A minibinder series against a bacterial FCP1 homology domain

The surface covered by this binder was a patchwork of helices, strands and loops, with hydrophobic side chains lying among polar and charged ones. It belonged to a bacterial FCP1 homology domain-containing protein, and the 78-residue minibinder met it mainly through its first and third helices. Every structure and binding effect described here was predicted by computation, and none was measured.

The target sequence: MIKVITFDLDGVYFPNGKANFISALGKLGISEDEVKRVFLKSPQMNQQYKNGKMTDEKYWSWAVKEWRLDKPWQEIVKLMIDGYDVNESVVATVKSLREKGYKTAICSNNFPARVNGLQEKFGFLNNFDIAVFSYEVGVNKPDRKIFETLAKKSQVEPSSIVFADDNPDNLIGAKEVGITTFLYEGFDKYLEQLKSVGIDV

The starting binder, and first lead: DEFLTLREFRDANAEFEALKKQAEAVGSEEEYREVARSIKRYVKKLGSSRSAKQIADSYKGFFDLRLRQLRRAERRAQ

In silico complex, binder last:
Amino acid sequence: MIKVITFDLDGVYFPNGKANFISALGKLGISEDEVKRVFLKSPQMNQQYKNGKMTDEKYWSWAVKEWRLDKPWQEIVKLMIDGYDVNESVVATVKSLREKGYKTAICSNNFPARVNGLQEKFGFLNNFDIAVFSYEVGVNKPDRKIFETLAKKSQVEPSSIVFADDNPDNLIGAKEVGITTFLYEGFDKYLEQLKSVGIDV
Amino acid sequence: DEFLTLREFRDANAEFEALKKQAEAVGSEEEYREVARSIKRYVKKLGSSRSAKQIADSYKGFFDLRLRQLRRAERRAQ
């Protein structure tokens, strides 16, 4: 019986924040390729900052220098947070499932400045019972350890946890722990998948 | 213990946000000293888990910027 339901953040709960930040940096004159190289593709982001091996100050000071910006790095973090909005139908679904007795969970490759800024702006963690962030665990999805942490924090059998992700490699890591998985192909399809395992969405 | 509970995480976020608002409201480095003492007390109370250190480090950047702003404003007023 499913007891814990995960929801992704960027692209789901927060549909536009990454794209809006990339666009805002473009308006500061940084080419899209340089924005993406530093923010999306760099080992500094993916193998250090998201793994808890860099502080906000180290990462963002380096990023500002890479982008040749003459601004305090804290202003660029604010620019990122300012671009975020929520999908209200996703928020309503998360709240409705909690009211029906399901626990709601996050399992996210993320970093402290974004999580803290979005909690200040939206209070989004108030709608979840469980949150697992890569920077706290020290590894990213698909590493087995992040999914073991999700199962441990959930305090249920792993098969009672639903995890959905658009990257099939992440599903393999979750399956190895015994978590029930779906390939994420959009929120409406996710609701159909949840219905297929007996969840009243 | 490496993690704050989710409740402890939310409480820490709220406390640091309140301290950040206090830092924004003061008009001088002298007034900032009381906020700085409150920050130090809270960081000690929060403890030394990985999560606690990570949230404290995340807020440190904003406090450092505010202190620099206050110092700059005072030099310009002299």
């Amino acid at each position: 019986m499913i007891k814990v339901i995960t929801f992704d953040l960027d692209g789901v709960y927060f549909p536009n924040g990454k794209a809006n930040f990339i666009s805002a940096l473009g308006k500061l004159g940084i080419s899209e390729d340089e924005v993406k190289r530093v923010f999306l593709k760099s080992p500094q982001m993916n193998q250090q900052y998201k793994n808890g091996k860099m502080t906000d100050e180290k990462y963002w000071s380096w990023a500002v220098k890479e982008w040749r910006l003459d601004k305090p790095w804290q202003e660029i973090v604010k620019l990122m947070i300012d671009g975020y909005d929520v999908n209200e139908s996703v928020v309503a679904t998360v709240k409705s499932l909690r009211e029906k007795g399901y626990k709601t969970a996050i399992c996210s490759n993320n970093f402290p400045a974004r999580v803290n800024g979005l909690q200040e702006k939206f209070g989004f963690l108030n709608n979840f019972d469980i949150a697992v962030f890569s920077y706290e665990v020290g590894v990213n999805k698909p590493d087995r350890k992040i999914f073991e942490t999700l199962a441990k924090k959930s305090q249920v059998e792993p098969s009672s946890i639903v995890f959905a992700d658009d990257n099939p490699d992440n599903l393999i890591g979750a399956k190895e722990v015994g978590i029930t998985t779906f390939l994420y192909e959009g929120f409406d399809k996710y609701l159909e998948q949840l219905k297929s395992v007996g969840i009243d969405v | 213990d490496e993690f704050l509970t989710l409740r402890e995480f939310r409480d820490a976020n709220a406390e640091f946000e309140a301290l950040k608002k206090q830092a924004e409201a003061v008009g001088s480095e002298e007034e900032y000293r009381e906020v700085a003492r409150s920050i130090k007390r809270y960081v000690k109370k929060l403890g030394s888990s990985r999560s606690a250190k990570q949230i404290a480090d995340s807020y440190k950047g904003f406090f450092d910027l505010r202190l620099r702003q206050l110092r700059r404003a005072e030099r310009r007023a002299q």

Round one changed the binder's arginine 50 to tyrosine and glutamine 54 to asparagine, and the predicted effect was much weaker binding. In the third helix, Arg50 had rested against the target's Glu136, while Gln54 had hydrogen-bonded to the backbone of its Tyr135. A shorter asparagine might not reach that backbone, but the variant could not be placed reliably, and neither mutation was tested alone.

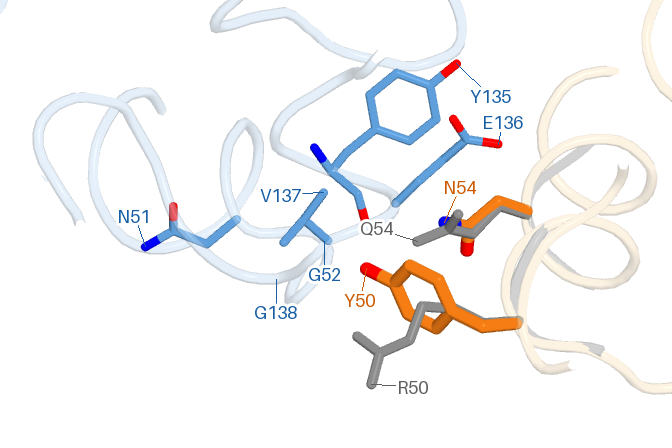
Arginine 50 to tyrosine and glutamine 54 to asparagine, overlaid on the earlier pose near target Tyr135 and Glu136, with old side chains gray, new ones orange and target residues blue. Throughout, dashed lines are the polar contacts of just the one model drawn; the discussion ignores those that don't recur across predictions.

Round two tried aspartate 1 to glutamate with glutamate 31 to alanine; binding rose sharply, per the model. Asp1 had made no lasting contact, and the longer Glu1 only grazed the target's Lys145. Position 31, in the second helix, had no steady partner before or after. These contacts did not explain so large a gain. The variant became the current lead.

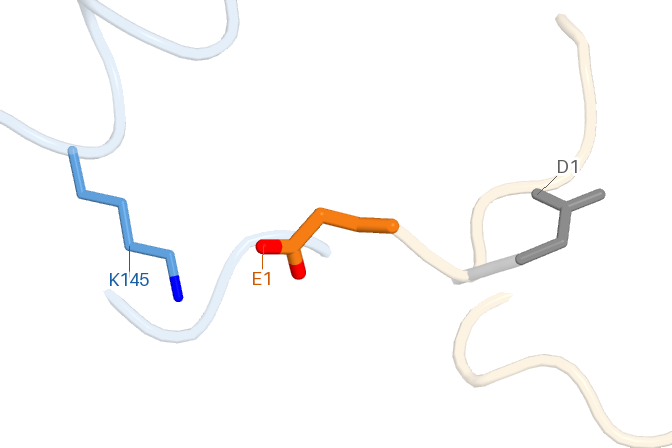
Aspartate 1 to glutamate near target Lys145, with the old binder overlaid on the new pose.

Introduced in round three, phenylalanine 9 to leucine was a large setback for predicted binding. From the first helix, Phe9 had lain against the target's Val115 and Leu125. Leucine kept only Leu125, and the binder's Ser51 lost its hydrogen bond to target Glu136. Although still hydrophobic, leucine was probably too small to span this patch.

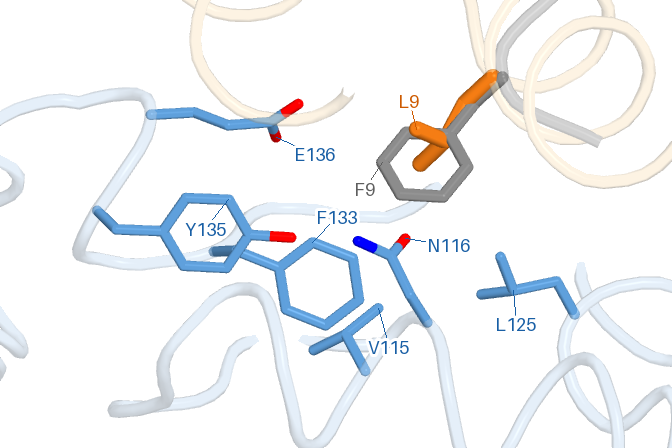
Phenylalanine 9 to leucine, with target Val115, Leu125 and Phe133.

In round four, the computed effect of phenylalanine 9 to leucine with asparagine 13 to histidine was far weaker binding. Leu9 again lost the target's Val115. His13 hydrogen-bonded to target Asn116, whose backbone Asn13 had bonded, while the binder's Ile55 and Tyr59 lost touch with that residue. A salt bridge appeared between binder Lys20 and target Glu120. Since leucine alone had already fared badly, histidine's own effect remained unclear.

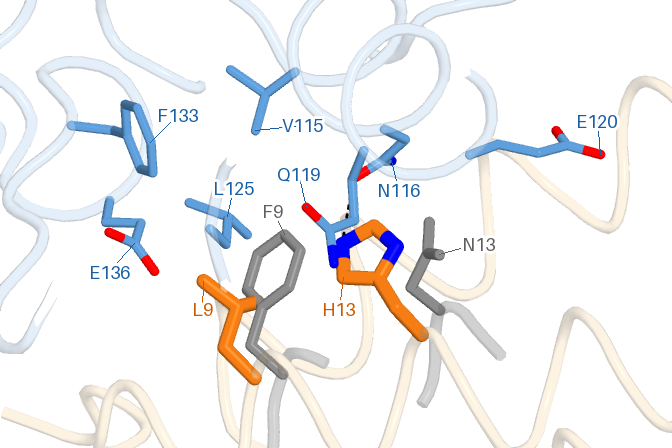
Phenylalanine 9 to leucine and asparagine 13 to histidine, with target Val115, Asn116, Gln119 and Leu125.

Round five tried phenylalanine 3 to lysine and tyrosine 59 to isoleucine; modelled binding dropped steeply. Phe3, in the binder's opening loop, had nestled among the target's Glu136, Val137, Thr149 and Lys153, and Tyr59 had leaned on its Asn116. No dependable arrangement emerged for the variant. Trading a ring for a positive charge beside Lys153 may have hurt, though either mutation could have been responsible.

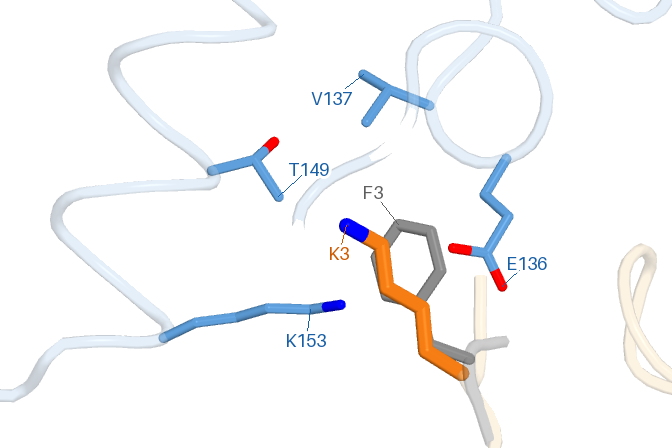
Phenylalanine 3 to lysine, overlaid on the earlier pose near target Val137, Thr149 and Lys153.

Made together in round six, glutamine 54 to valine and tyrosine 59 to phenylalanine were about neutral for predicted binding. Val54 gave up the backbone hydrogen bond but lay against the target's Tyr135 and Pro112, and Phe59 still met its Asn116. Binder Lys20 also formed a salt bridge with target Glu120, so gains may have balanced losses. The lead from round two stayed.

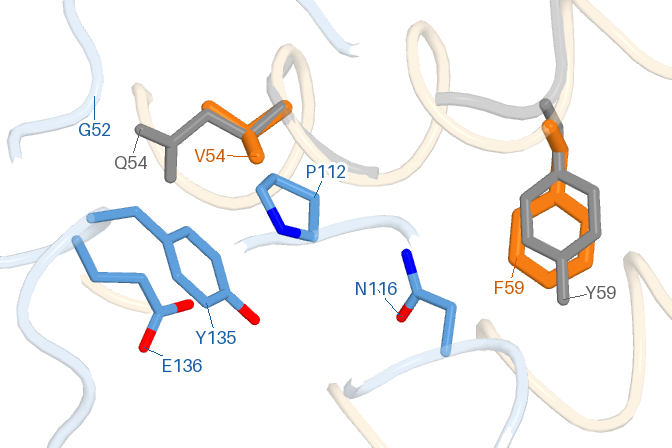
Glutamine 54 to valine and tyrosine 59 to phenylalanine, with target Pro112, Asn116 and Tyr135.

Round seven changed phenylalanine 3 to tryptophan and serine 58 to arginine, and binding was expected to get much weaker. Ser58, in the third helix, had hydrogen-bonded to the target's Asp56 and Asn116, and Phe3 had occupied the niche by its Val137. Both replacements were bulkier, so crowding at either site was plausible, but the model found no convincing complex.

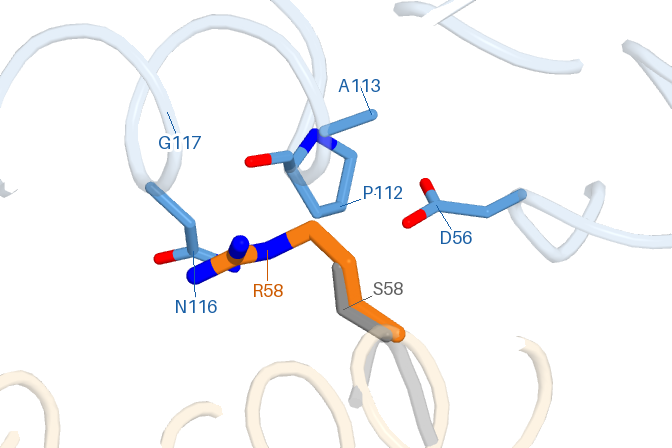
Serine 58 to arginine, overlaid on the earlier pose near target Asp56 and Asn116.

Round eight tried asparagine 13 to tyrosine; binding fell a long way, per the model. Asn13 had sat against the target's Gln119, close enough to bond with the backbone of its Asn116. The variant's position was uncertain, but a large phenol ring may simply not have fitted there.

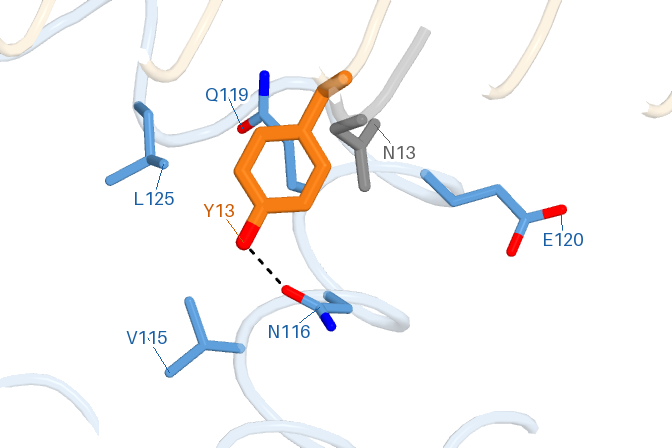
Asparagine 13 to tyrosine, with target Asn116, Gln119 and Glu120.

Introduced in round nine, phenylalanine 9 to threonine was a severe setback for computed binding. The binder no longer settled into a trustworthy pose. Small and partly polar, threonine presumably could not cover the target's Val115 and Leu125, which agreed with the leucine result in suggesting a need for a broad hydrophobic side chain.

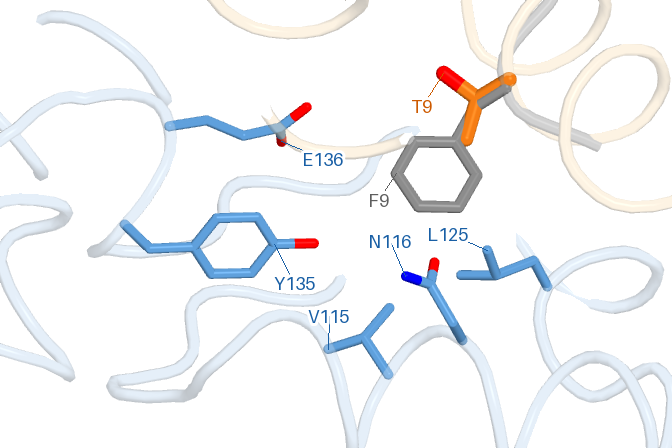
Phenylalanine 9 to threonine, overlaid on the earlier pose near target Val115 and Leu125.

In round ten, the predicted effect of leucine 6 to phenylalanine was much weaker binding. Leu6, in the first helix, had tucked against the target's Leu125, Asp129, Ile130 and Ala131. The new contacts could not be read with confidence, though a rigid ring may have been too large for that spot.

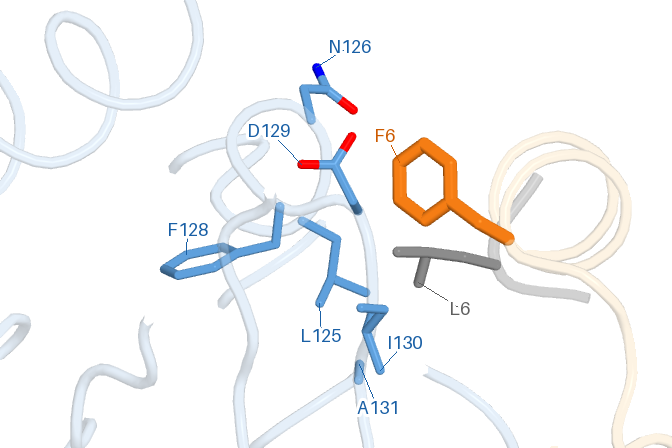
Leucine 6 to phenylalanine, overlaid on the earlier pose near target Leu125, Ile130 and Ala131.

Round eleven tried glutamate 1 to tryptophan; predicted binding dropped heavily. The mutation removed a negative charge near the target's Lys145 and left no reliable placement. Lost attraction might have contributed, but Glu1 had only brushed that lysine and the original aspartate was negative too, so the contacts explained little.

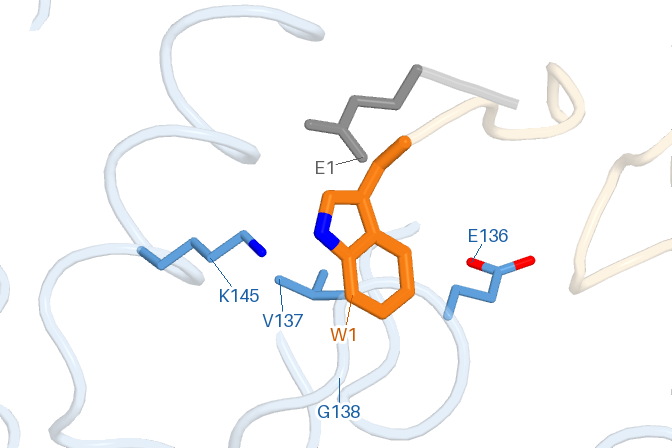
Glutamate 1 to tryptophan, with target Val137, Gly138 and Lys145.

Brought in at round twelve, leucine 6 to valine was an improvement for predicted binding. Valine touched the same target residues, Leu125, Asp129, Ile130 and Ala131, so no new partner accounted for the gain. Its compact shape may have sat more comfortably in this version of the binder. Val6 was carried into the current lead.

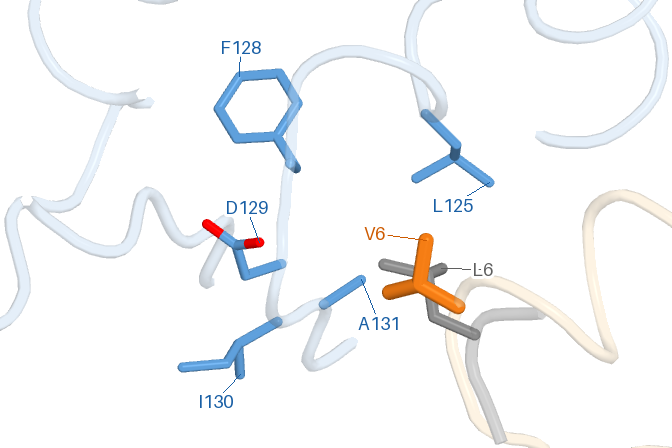
Leucine 6 to valine, with target Leu125, Asp129, Ile130 and Ala131.

Round thirteen changed asparagine 13 to valine and alanine 31 to glutamate, and the modelled effect was stronger binding. Val13 stayed against the target's Gln119 but lost the hydrogen bond to its Asn116 backbone, and binder Ile55 also parted from Asn116. The restored Glu31 had no regular contact. Valine may have suited the nonpolar stretch of the glutamine side chain, but the credit could not be divided. Both mutations joined the current lead.

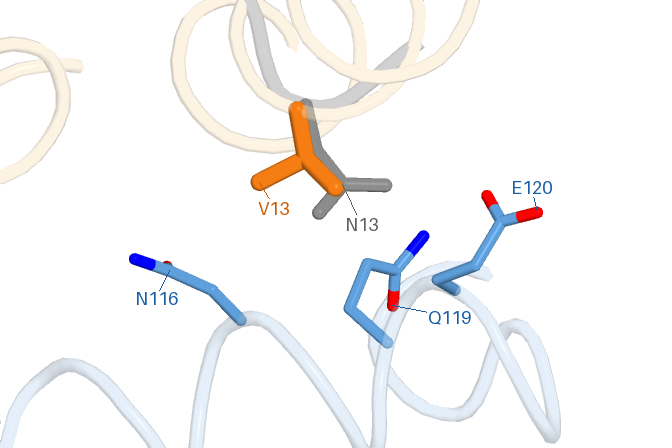
Asparagine 13 to valine, with target Asn116, Gln119 and Glu120.

Round fourteen tried valine 6 to leucine; binding held roughly steady, per the model. Both side chains met the target's Leu125, Asp129, Ile130 and Ala131. Valine's earlier advantage therefore did not reappear, and may have depended on the rest of the sequence. The current lead kept Val6.

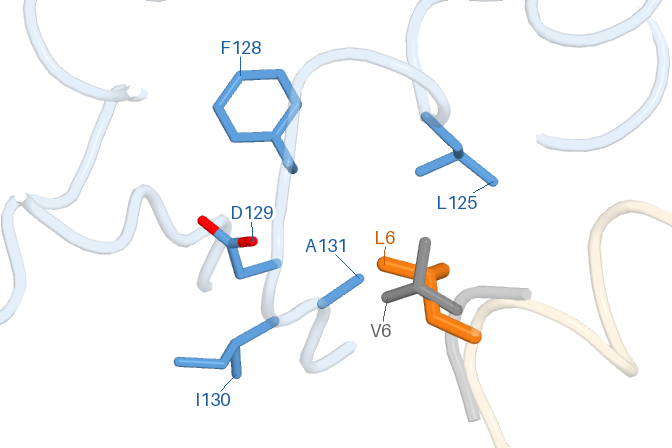
Valine 6 to leucine, with target Leu125, Asp129, Ile130 and Ala131.

Introduced in round fifteen, leucine 4 to valine and leucine 65 to alanine were a major setback for modelled binding. Loop position 4 merely skimmed the target's Lys153 either way. Leu65, in the third helix, had covered the target's Pro72 and Gln74, whereas alanine scarcely reached Gln74. Hydrogen bonds from binder Gly61 to target Gln74 and binder Ser51 to target Glu136 also disappeared. Trimming position 65 looked the likelier cause, though it was not isolated.

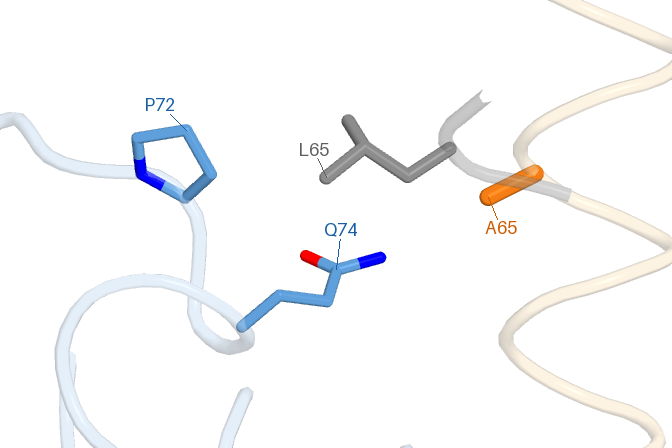
Leucine 65 to alanine, with target Pro72 and Gln74.

In round sixteen, the effect of arginine 10 to aspartate with arginine 50 to methionine was expected to be far weaker binding. In the current lead, Arg10 lay along the target's Leu125 and hydrogen-bonded to its Asn126, while Arg50 bonded to the backbone of its Glu136. Neither new side chain could donate such a bond, a possible explanation that the variant's uncertain pose could not confirm.

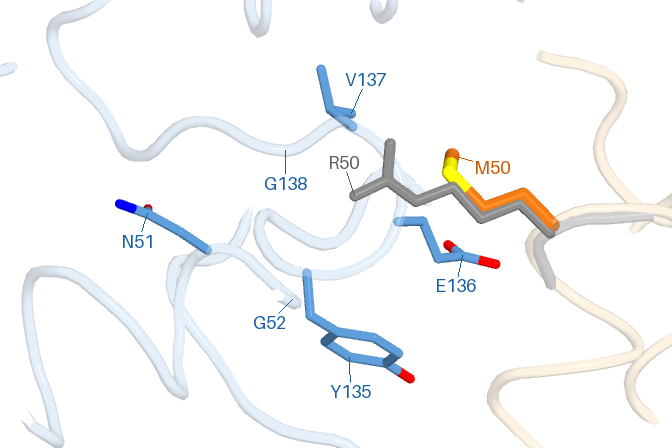
Arginine 50 to methionine, overlaid on the earlier pose near target Tyr135, Glu136 and Val137.

The best design overall was the lead from round thirteen, predicted to bind far better than the start and with a confidently modelled interface. It differed from the start in carrying Glu1, Val6 and Val13.

Its sequence: EEFLTVREFRDAVAEFEALKKQAEAVGSEEEYREVARSIKRYVKKLGSSRSAKQIADSYKGFFDLRLRQLRRAERRAQ

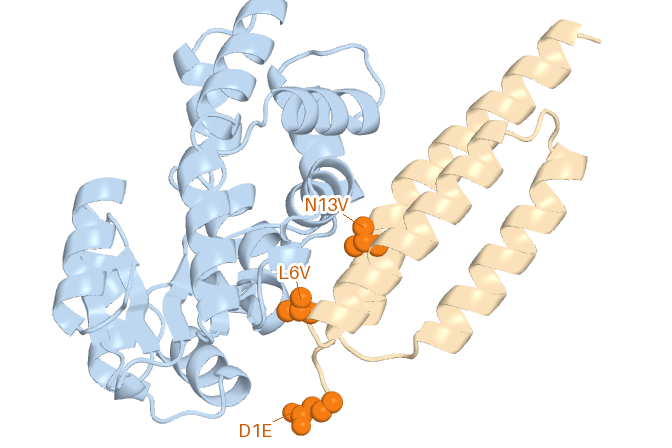
The final complex, target pale blue and binder pale orange, with side chains that differ from the start as orange spheres.

Taken together, the predictions favored a first helix with hydrophobic side chains of the appropriate size: phenylalanine at 9 over the target's Val115, Leu125 and Phe133, valine or leucine at 6 beside its Ile130 and Ala131, and, on paired evidence, valine at 13 against its Gln119. Glutamate was the preferred residue tried at binder position 1, for unclear reasons.

Less directly, the paired mutations supported keeping the binder's Phe3 and Leu65 for packing, and its Arg10, Arg50 and small Ser58 for hydrogen bonds, while positions 54 and 59 tolerated valine and phenylalanine together. What the predictions most clearly advised against was shrinking binder position 9 or placing a bulky aromatic ring at position 1, 6 or 13.